Designing a nanobody against ribosomal protein bS6

The binder covers a face of small ribosomal subunit protein bS6 from Ignavibacteria. This surface combines strands bearing both hydrophobic and charged side chains, a neighbouring loop and a helix.

Target sequence: MRRNNYESGVIINATLDDTQIDTIVAKFKELIASNGGDLKNTDLWGRKRLAYIIQKQKVGYYVFFRFEAPSEFILKLERMYKLDENILRFLTLKLDKYALGELEKQTANQALKAEPILETVIAETPEIPETPAAANGDVKEDDK

Starting nanobody: EVQLVESGGGLVQAGGSLRLSCVASGITFDLFYMAWYRQPPGNERDWVATITWSSKIYADSVKGRFTVSRDNAKNTLYLQMNSLEPEDTATYYCWDLFWRIWGQGTLVTVSS

Modelled complex:
Amino acid sequence: MRRNNYESGVIINATLDDTQIDTIVAKFKELIASNGGDLKNTDLWGRKRLAYIIQKQKVGYYVFFRFEAPSEFILKLERMYKLDENILRFLTLKLDKYALGELEKQTANQALKAEPILETVIAETPEIPETPAAANGDVKEDDK
Amino acid sequence: EVQLVESGGGLVQAGGSLRLSCVASGITFDLFYMAWYRQPPGNERDWVATITWSSKIYADSVKGRFTVSRDNAKNTLYLQMNSLEPEDTATYYCWDLFWRIWGQGTLVTVSS
């Protein structure tokens, strides 16, 4: 079975305490190991500001895993990320020079307001009830 | 509003060097999974380099001449470009793979 090098970036619900976060991290470390993975490194970056609000949260707990594993494991790993309600966002990259280059090229060239996982979460944000900071109408006419 | 802003482009003679920068604007967030792309005049956008948490990966055409790096304290992505060739002429964009955000681009022109 084909083995590849992977890296996962994962955002965990930052309202959890450090013990709960450690338990989640340990769960995924064990998942990797028990599915023929060889975990190379784990880095807990901690609580960081999110680029977009996810589940009404502006802060998330960032964790990175670098590992070598059978390629078919990645589907299981990402399924387990999706099933865990405390995983707010994840991205798994195959660290093959060619595959990363092609994936990024395809993603970048798709001229979509594509629906990444992040946009799905943004849709859960009450995108309609924004105060219509309608000040935008008055200032523009004053510029001229 | 979240934006990525590139800078450092300009006109340079062949054999010269430039250093491009990319920073988050608006809401400050950390730059974890980042890439540089370039679009030569009249062509499609081509991948140049990627920096992940653990790795730096380069297109064959720039390997050995370009170096991608990140200064976490300044929350800034860099592309150091050495030994520039006219074929490196392009608009250079940064791309955040994790949040799927493009920068607006900075023009690099390499003259013979």

Every structure and binding outcome here comes from a model, not from measurement. Residues are numbered sequentially along each chain, without an antibody numbering scheme. Each candidate makes swaps in the template, the best design so far, and is compared with it.

1. Do F32L and F98I damage predicted binding? They do, severely. In CDR1, F32 rests against target W45, Y62 and F64, and leucine loses Y62. In CDR3, F98 lies on target G9, I11, R89, F90 and L91. Isoleucine keeps only the backbone hydrogen bond to R89, and the pose shifts. Lost hydrophobic packing is a plausible cause, though neither swap is isolated.

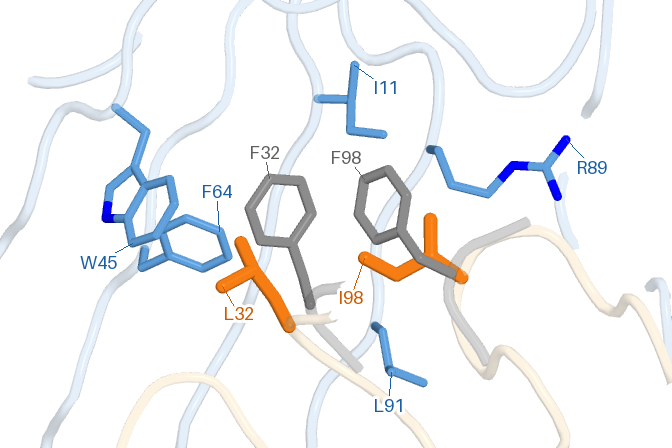
F32L and F98I near target I11, W45, F64, R89 and L91, with old side chains gray, new ones orange and target residues blue. Throughout, dashed lines are the polar contacts of just the one model drawn; the text goes by what most predictions agree on, which may be fewer bonds.

2. If the template acquires A35M and S55H, which way does predicted binding move? Downward. Methionine in CDR1 presses on target E104, which alanine hardly reaches, while histidine in CDR2 only grazes target E7, R66 and L95. The pose shifts and binder Y33 leaves target G9, so the added bulk may disturb the existing fit.

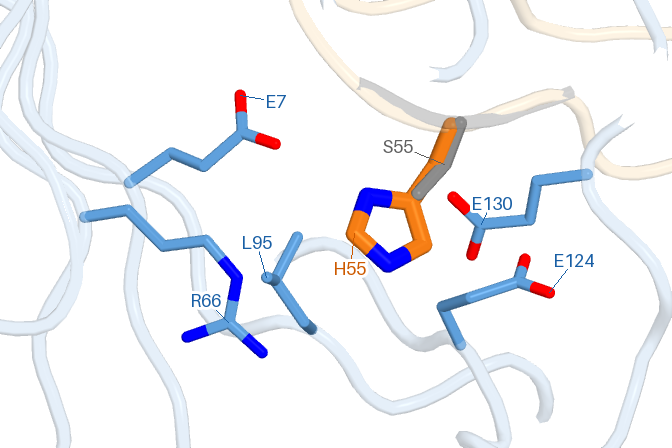
S55H near target E7, R66 and L95.

3. In the model, do S55N and L97A tighten or loosen the complex? They loosen it greatly. Asparagine gains a hydrogen bond to target E7, but alanine in CDR3 gives up leucine's contact with target E104. In the shifted pose, binder Y33 loses its hydrogen bonds to target E7 and the G9 backbone, which may outweigh the gain.

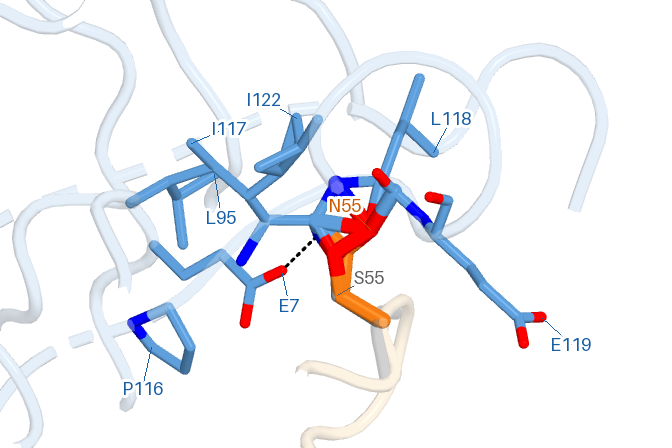
S55N near target E7 and L95.

4. Does Y33K harm predicted binding? It does, badly. This CDR1 tyrosine lies against target E7, G9, F64, L91 and L93, hydrogen-bonding to E7 and the G9 backbone. With lysine, the model finds no reliable pose. A flexible, charged chain probably cannot replace a ring that covers hydrophobic surface while offering a hydroxyl.

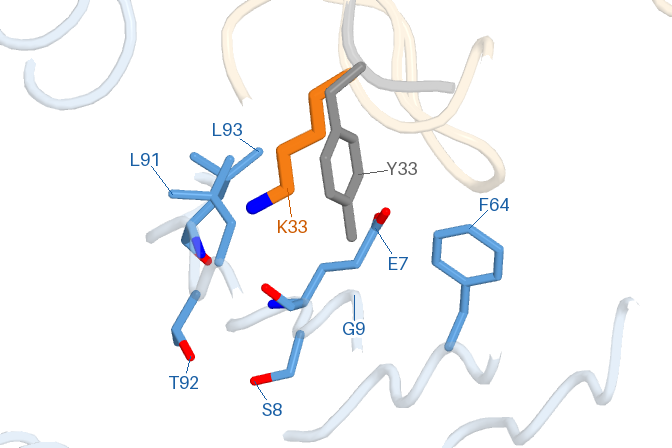
Y33K near target E7, G9, F64, L91 and L93.

5. Where would I27T and L97V take predicted binding? Probably nowhere; it stays about level. Threonine in CDR1 leans on target R49, as isoleucine does. Valine leaves target E104 and just brushes L91, which suggests that leucine's contact with E104 is dispensable. The template stays as it is.

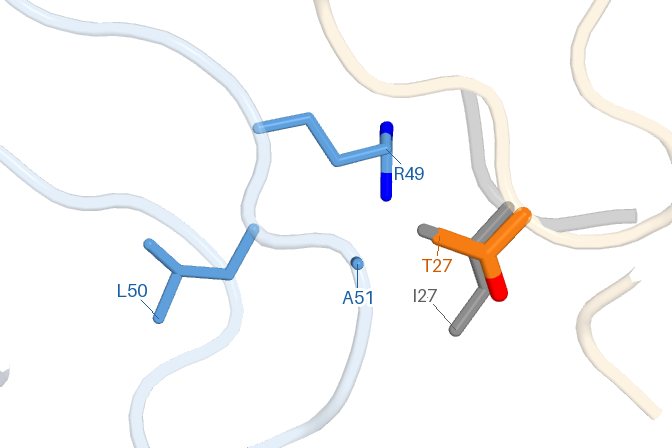
I27T near target R49, L50 and A51.

6. Is the modelled complex tighter or looser with T50D and L97S? Far looser, with no dependable pose. In the template, T50 in CDR2 hydrogen-bonds to target E104, and binder L97 rests on the same residue. Aspartate could repel that glutamate, while serine removes hydrophobic bulk. Either might be responsible.

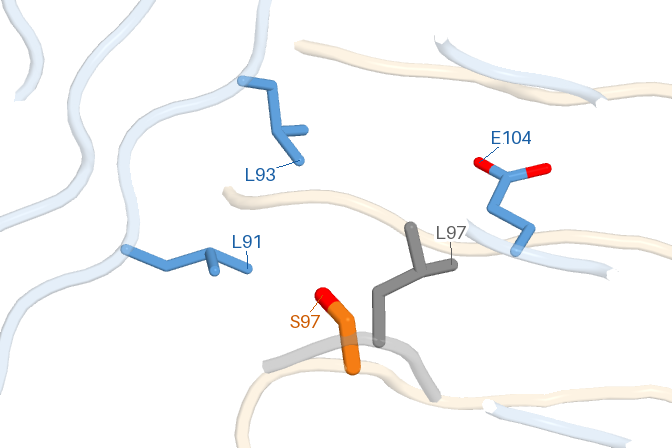
L97S near target L91, L93 and E104.

7. Does I27E damage predicted binding? It doesn't; binding holds steady. Glutamate keeps isoleucine's contact with target R49 and adds a salt bridge, while binder V2 gains a backbone hydrogen bond to target A51. These extra contacts bring no clear benefit, perhaps because water competes for the charges, and the swap is not kept.

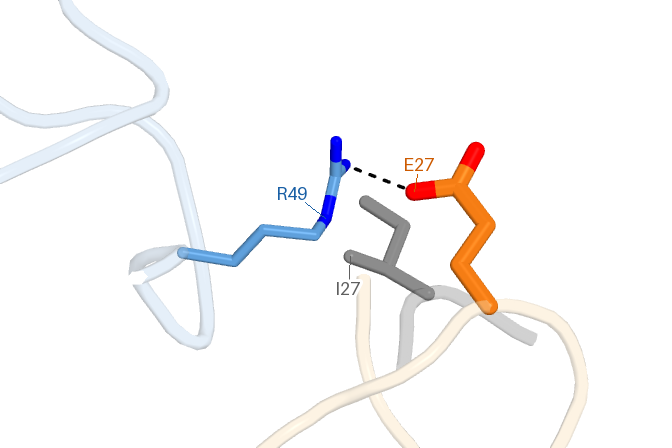
I27E beside target R49.

8. Given W53P and W99M, which way does predicted binding go? Steeply downward. In CDR2, W53 spreads over target E7, N41, D43, W45, F64 and R66, hydrogen-bonding to E7 and D43. Proline retains only W45 and F64. In CDR3, methionine keeps tryptophan's contacts with target A51, Y52 and I54 but loses I11, L50 and R89. The pose shifts, and the cost cannot be assigned to either swap.

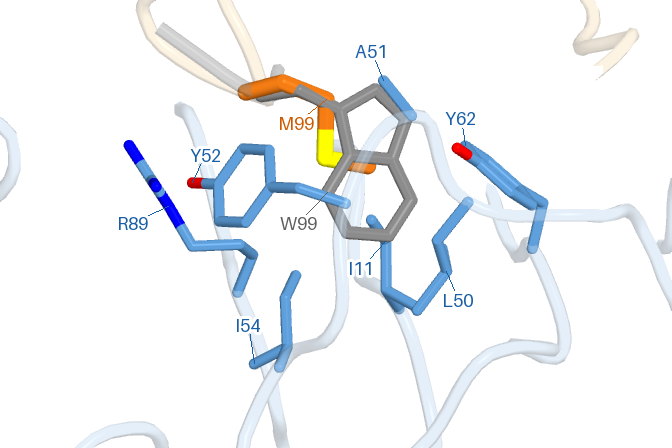
W99M near target I11, L50, A51, Y52, I54 and R89.

9. In the model, does D30A tighten or loosen the complex? It tightens it. This CDR1 aspartate forms a salt bridge with target K48, whereas alanine only skims target W45 and R49. The pose shifts, and binder N72 settles against target W45. The contacts do not fully explain the gain, though a small neutral residue may sit more easily here than a charge. D30A enters the template.

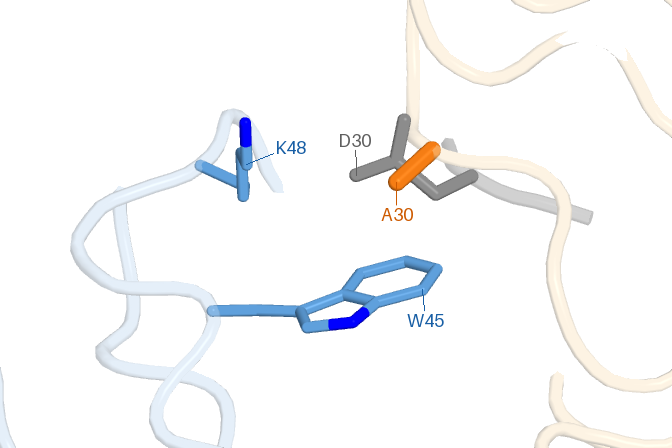
D30A near target W45 and K48.

10. Do L97P and W99M weaken predicted binding? They do, drastically, and no trustworthy pose emerges. In the template, binder L97 touches target E104, and W99 lies between target I11, R89 and the loop around A51. Proline may distort CDR3, and methionine lacks tryptophan's broad surface.

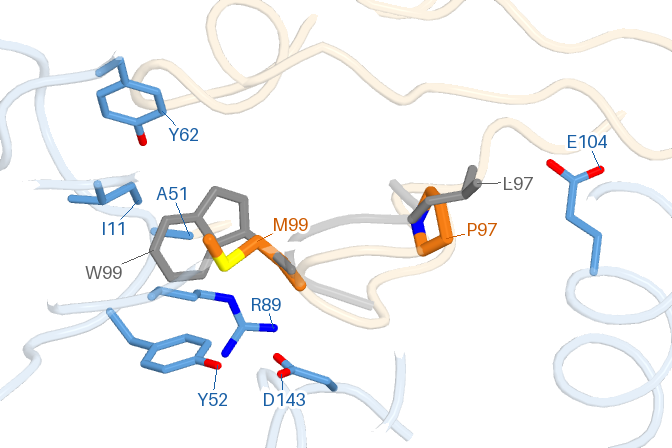
L97P and W99M near target I11, A51, Y52, R89 and E104.

11. If the template takes on Y33F and F98Y, where does predicted binding head? Sharply down, without a reliable pose. One swap removes the hydroxyl with which Y33 can bond to target E7 and G9. The other adds a hydroxyl where F98 meets hydrophobic target I11, F90 and L91. Either change could be a mismatch.

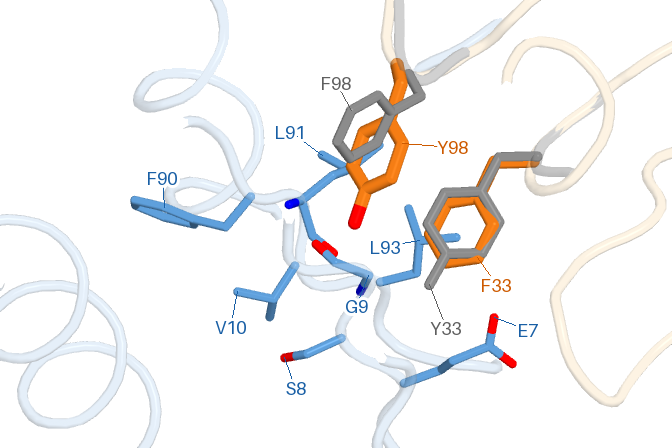
Y33F and F98Y near target E7, G9, F90, L91 and L93.

12. Do L31W and W95Y tighten or loosen the modelled complex? They loosen it. L31 in CDR1 grazes target W45, and W95 in CDR3 rests on target T107, but neither replacement holds a consistent contact. The pose shifts, costing binder W53 its backbone hydrogen bond to target E7 and binder N72 its contact with target W45.

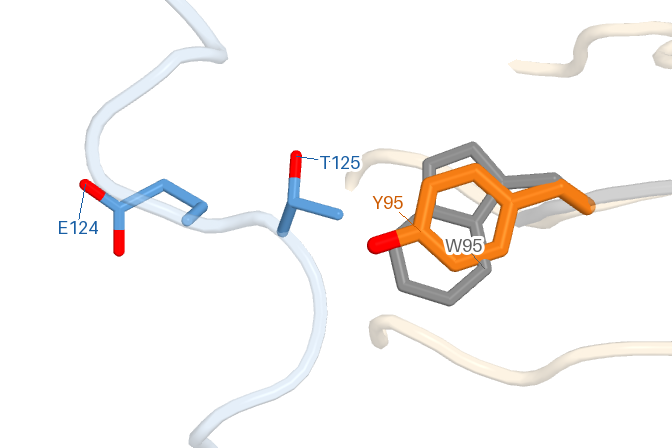
W95Y with target E124 and T125.

13. Do F32L and F98Y hurt predicted binding? They do, heavily, and the model cannot place the binder with confidence. Leucine removes the ring lying against target W45, Y62 and F64, while tyrosine again brings a polar tip toward target I11 and L91. Each swap has already appeared in another losing pair, so blame remains uncertain.

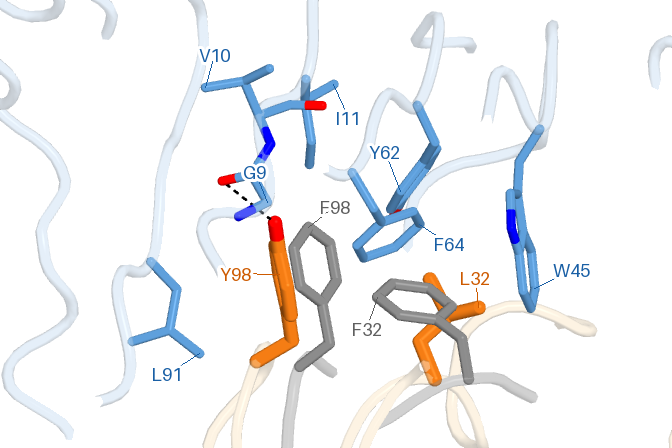
F32L and F98Y near target I11, W45, Y62, F64 and L91.

14. Which way would S54T and F98H move predicted binding? Far downward, with the pose left uncertain. S54 in CDR2 hydrogen-bonds to target E7 through both backbone and side chain, and threonine's extra methyl might crowd that arrangement. Histidine is more polar than F98 and may suit target I11 and L91 poorly.

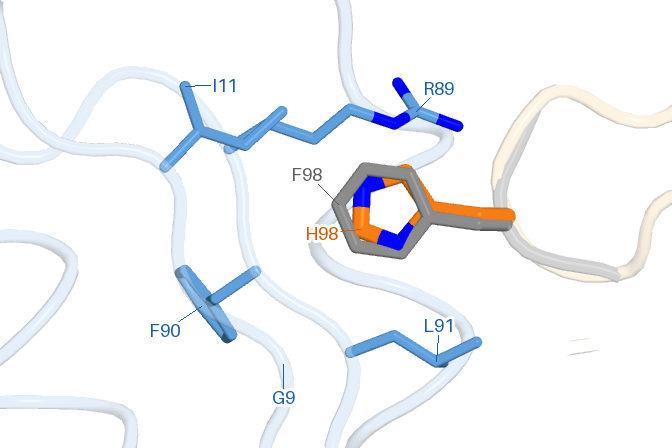
F98H near target G9, I11, R89, F90 and L91.

15. In the model, do W99L and I101W tighten or loosen the complex? They loosen it greatly, leaving no convincing pose. Leucine probably cannot span W99's site across target I11, L50, A51, Y52, I54 and R89. Moving the bulk to CDR3 position 101, where isoleucine scarcely reaches target A51, does not compensate.

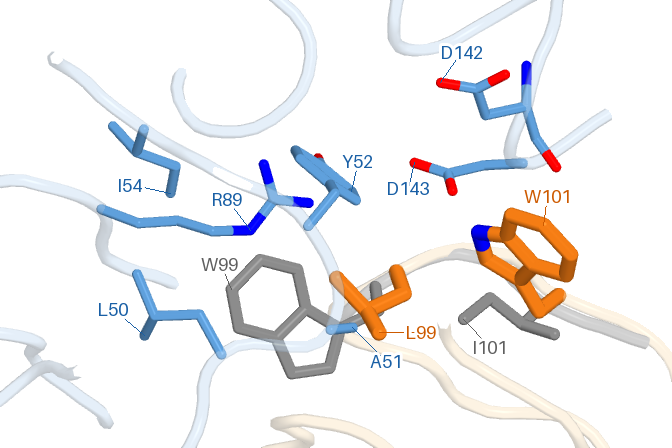
W99L and I101W near target L50, A51, Y52, I54 and R89.

16. Do F32G and W53P damage predicted binding? They don't; it improves. Glycine gives up nearly all of F32's contact with target W45, Y62 and F64. Proline touches W45 and F64 but loses tryptophan's wider reach and hydrogen bonds. Binder Y33 trades its hydrogen bond to the target E7 side chain for bonds to the E7 and L91 backbones. Since W53P fared badly alongside W99M, its partner seems to matter; shrinking both rings may let the loops settle better. Both swaps join the template.

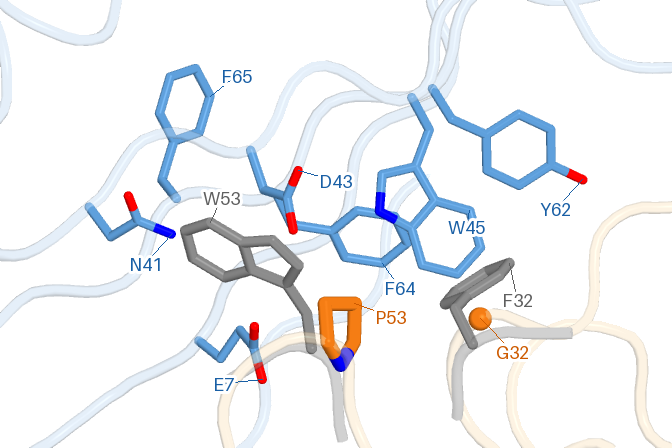
F32G and W53P near target E7, D43, W45, Y62 and F64.

17. If the template acquires I57Y and F98L, which way does predicted binding move? Upward. Tyrosine in CDR2 keeps isoleucine's contacts with target K97 and L100, extends to L95 and D96, and hydrogen-bonds to the L95 backbone. Leucine loses target G9 and F90 but retains I11, L91 and R89, including the backbone hydrogen bond. On the target helix, K105 and E104 gain hydrogen bonds from binder Y37 and W95, respectively. Neither swap can take sole credit, and both are kept.

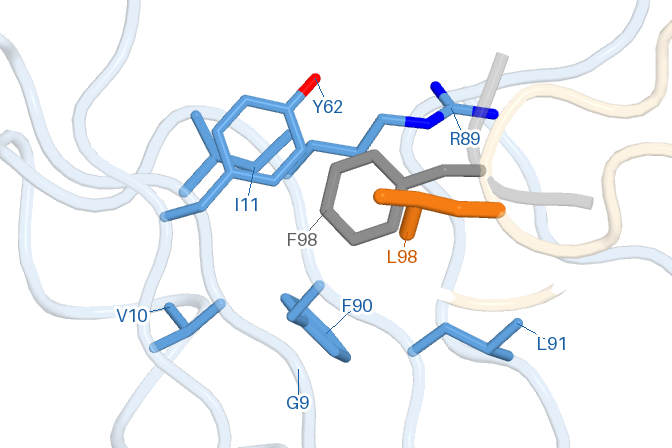
F98L near target G9, I11, R89, F90 and L91.

The best design carries D30A, F32G, W53P, I57Y and F98L. It has a confidently modelled interface and is predicted to bind far better than the starting nanobody.

Final sequence: EVQLVESGGGLVQAGGSLRLSCVASGITFALGYMAWYRQPPGNERDWVATITPSSKYYADSVKGRFTVSRDNAKNTLYLQMNSLEPEDTATYYCWDLLWRIWGQGTLVTVSS

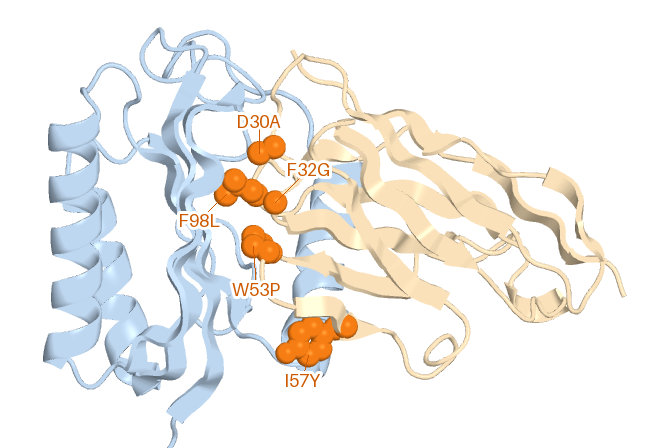
The final complex, with the target pale blue, the binder pale orange and side chains that differ from the start as orange spheres.

What does this target want from a binder? On its strands, the predictions favor tyrosine at binder position 33, covering target F64, L91 and L93 while bonding to the backbone, with binder T52 and S54 supplying hydrogen bonds to target E7. Near target I11, they favor hydrophobic leucine or phenylalanine at binder position 98 and a broad tryptophan at 99.

Around target W45, the predictions favor small side chains: alanine at binder position 30, and glycine at 32 together with proline at 53. Binder Y57 suits the stretch from target L95 to L100, while binder Y37, W47, W95 and W102 line the helix.

The predictions argue against lysine at binder position 33. With less certainty, because these swaps come in pairs, they also disfavor phenylalanine at 33, aspartate at 50, alanine, serine or proline at 97, isoleucine or polar rings at 98, and smaller residues at 99. Salt bridges alone are a poor guide: adding one at binder position 27 leaves predicted binding level, while removing one at 30 improves it.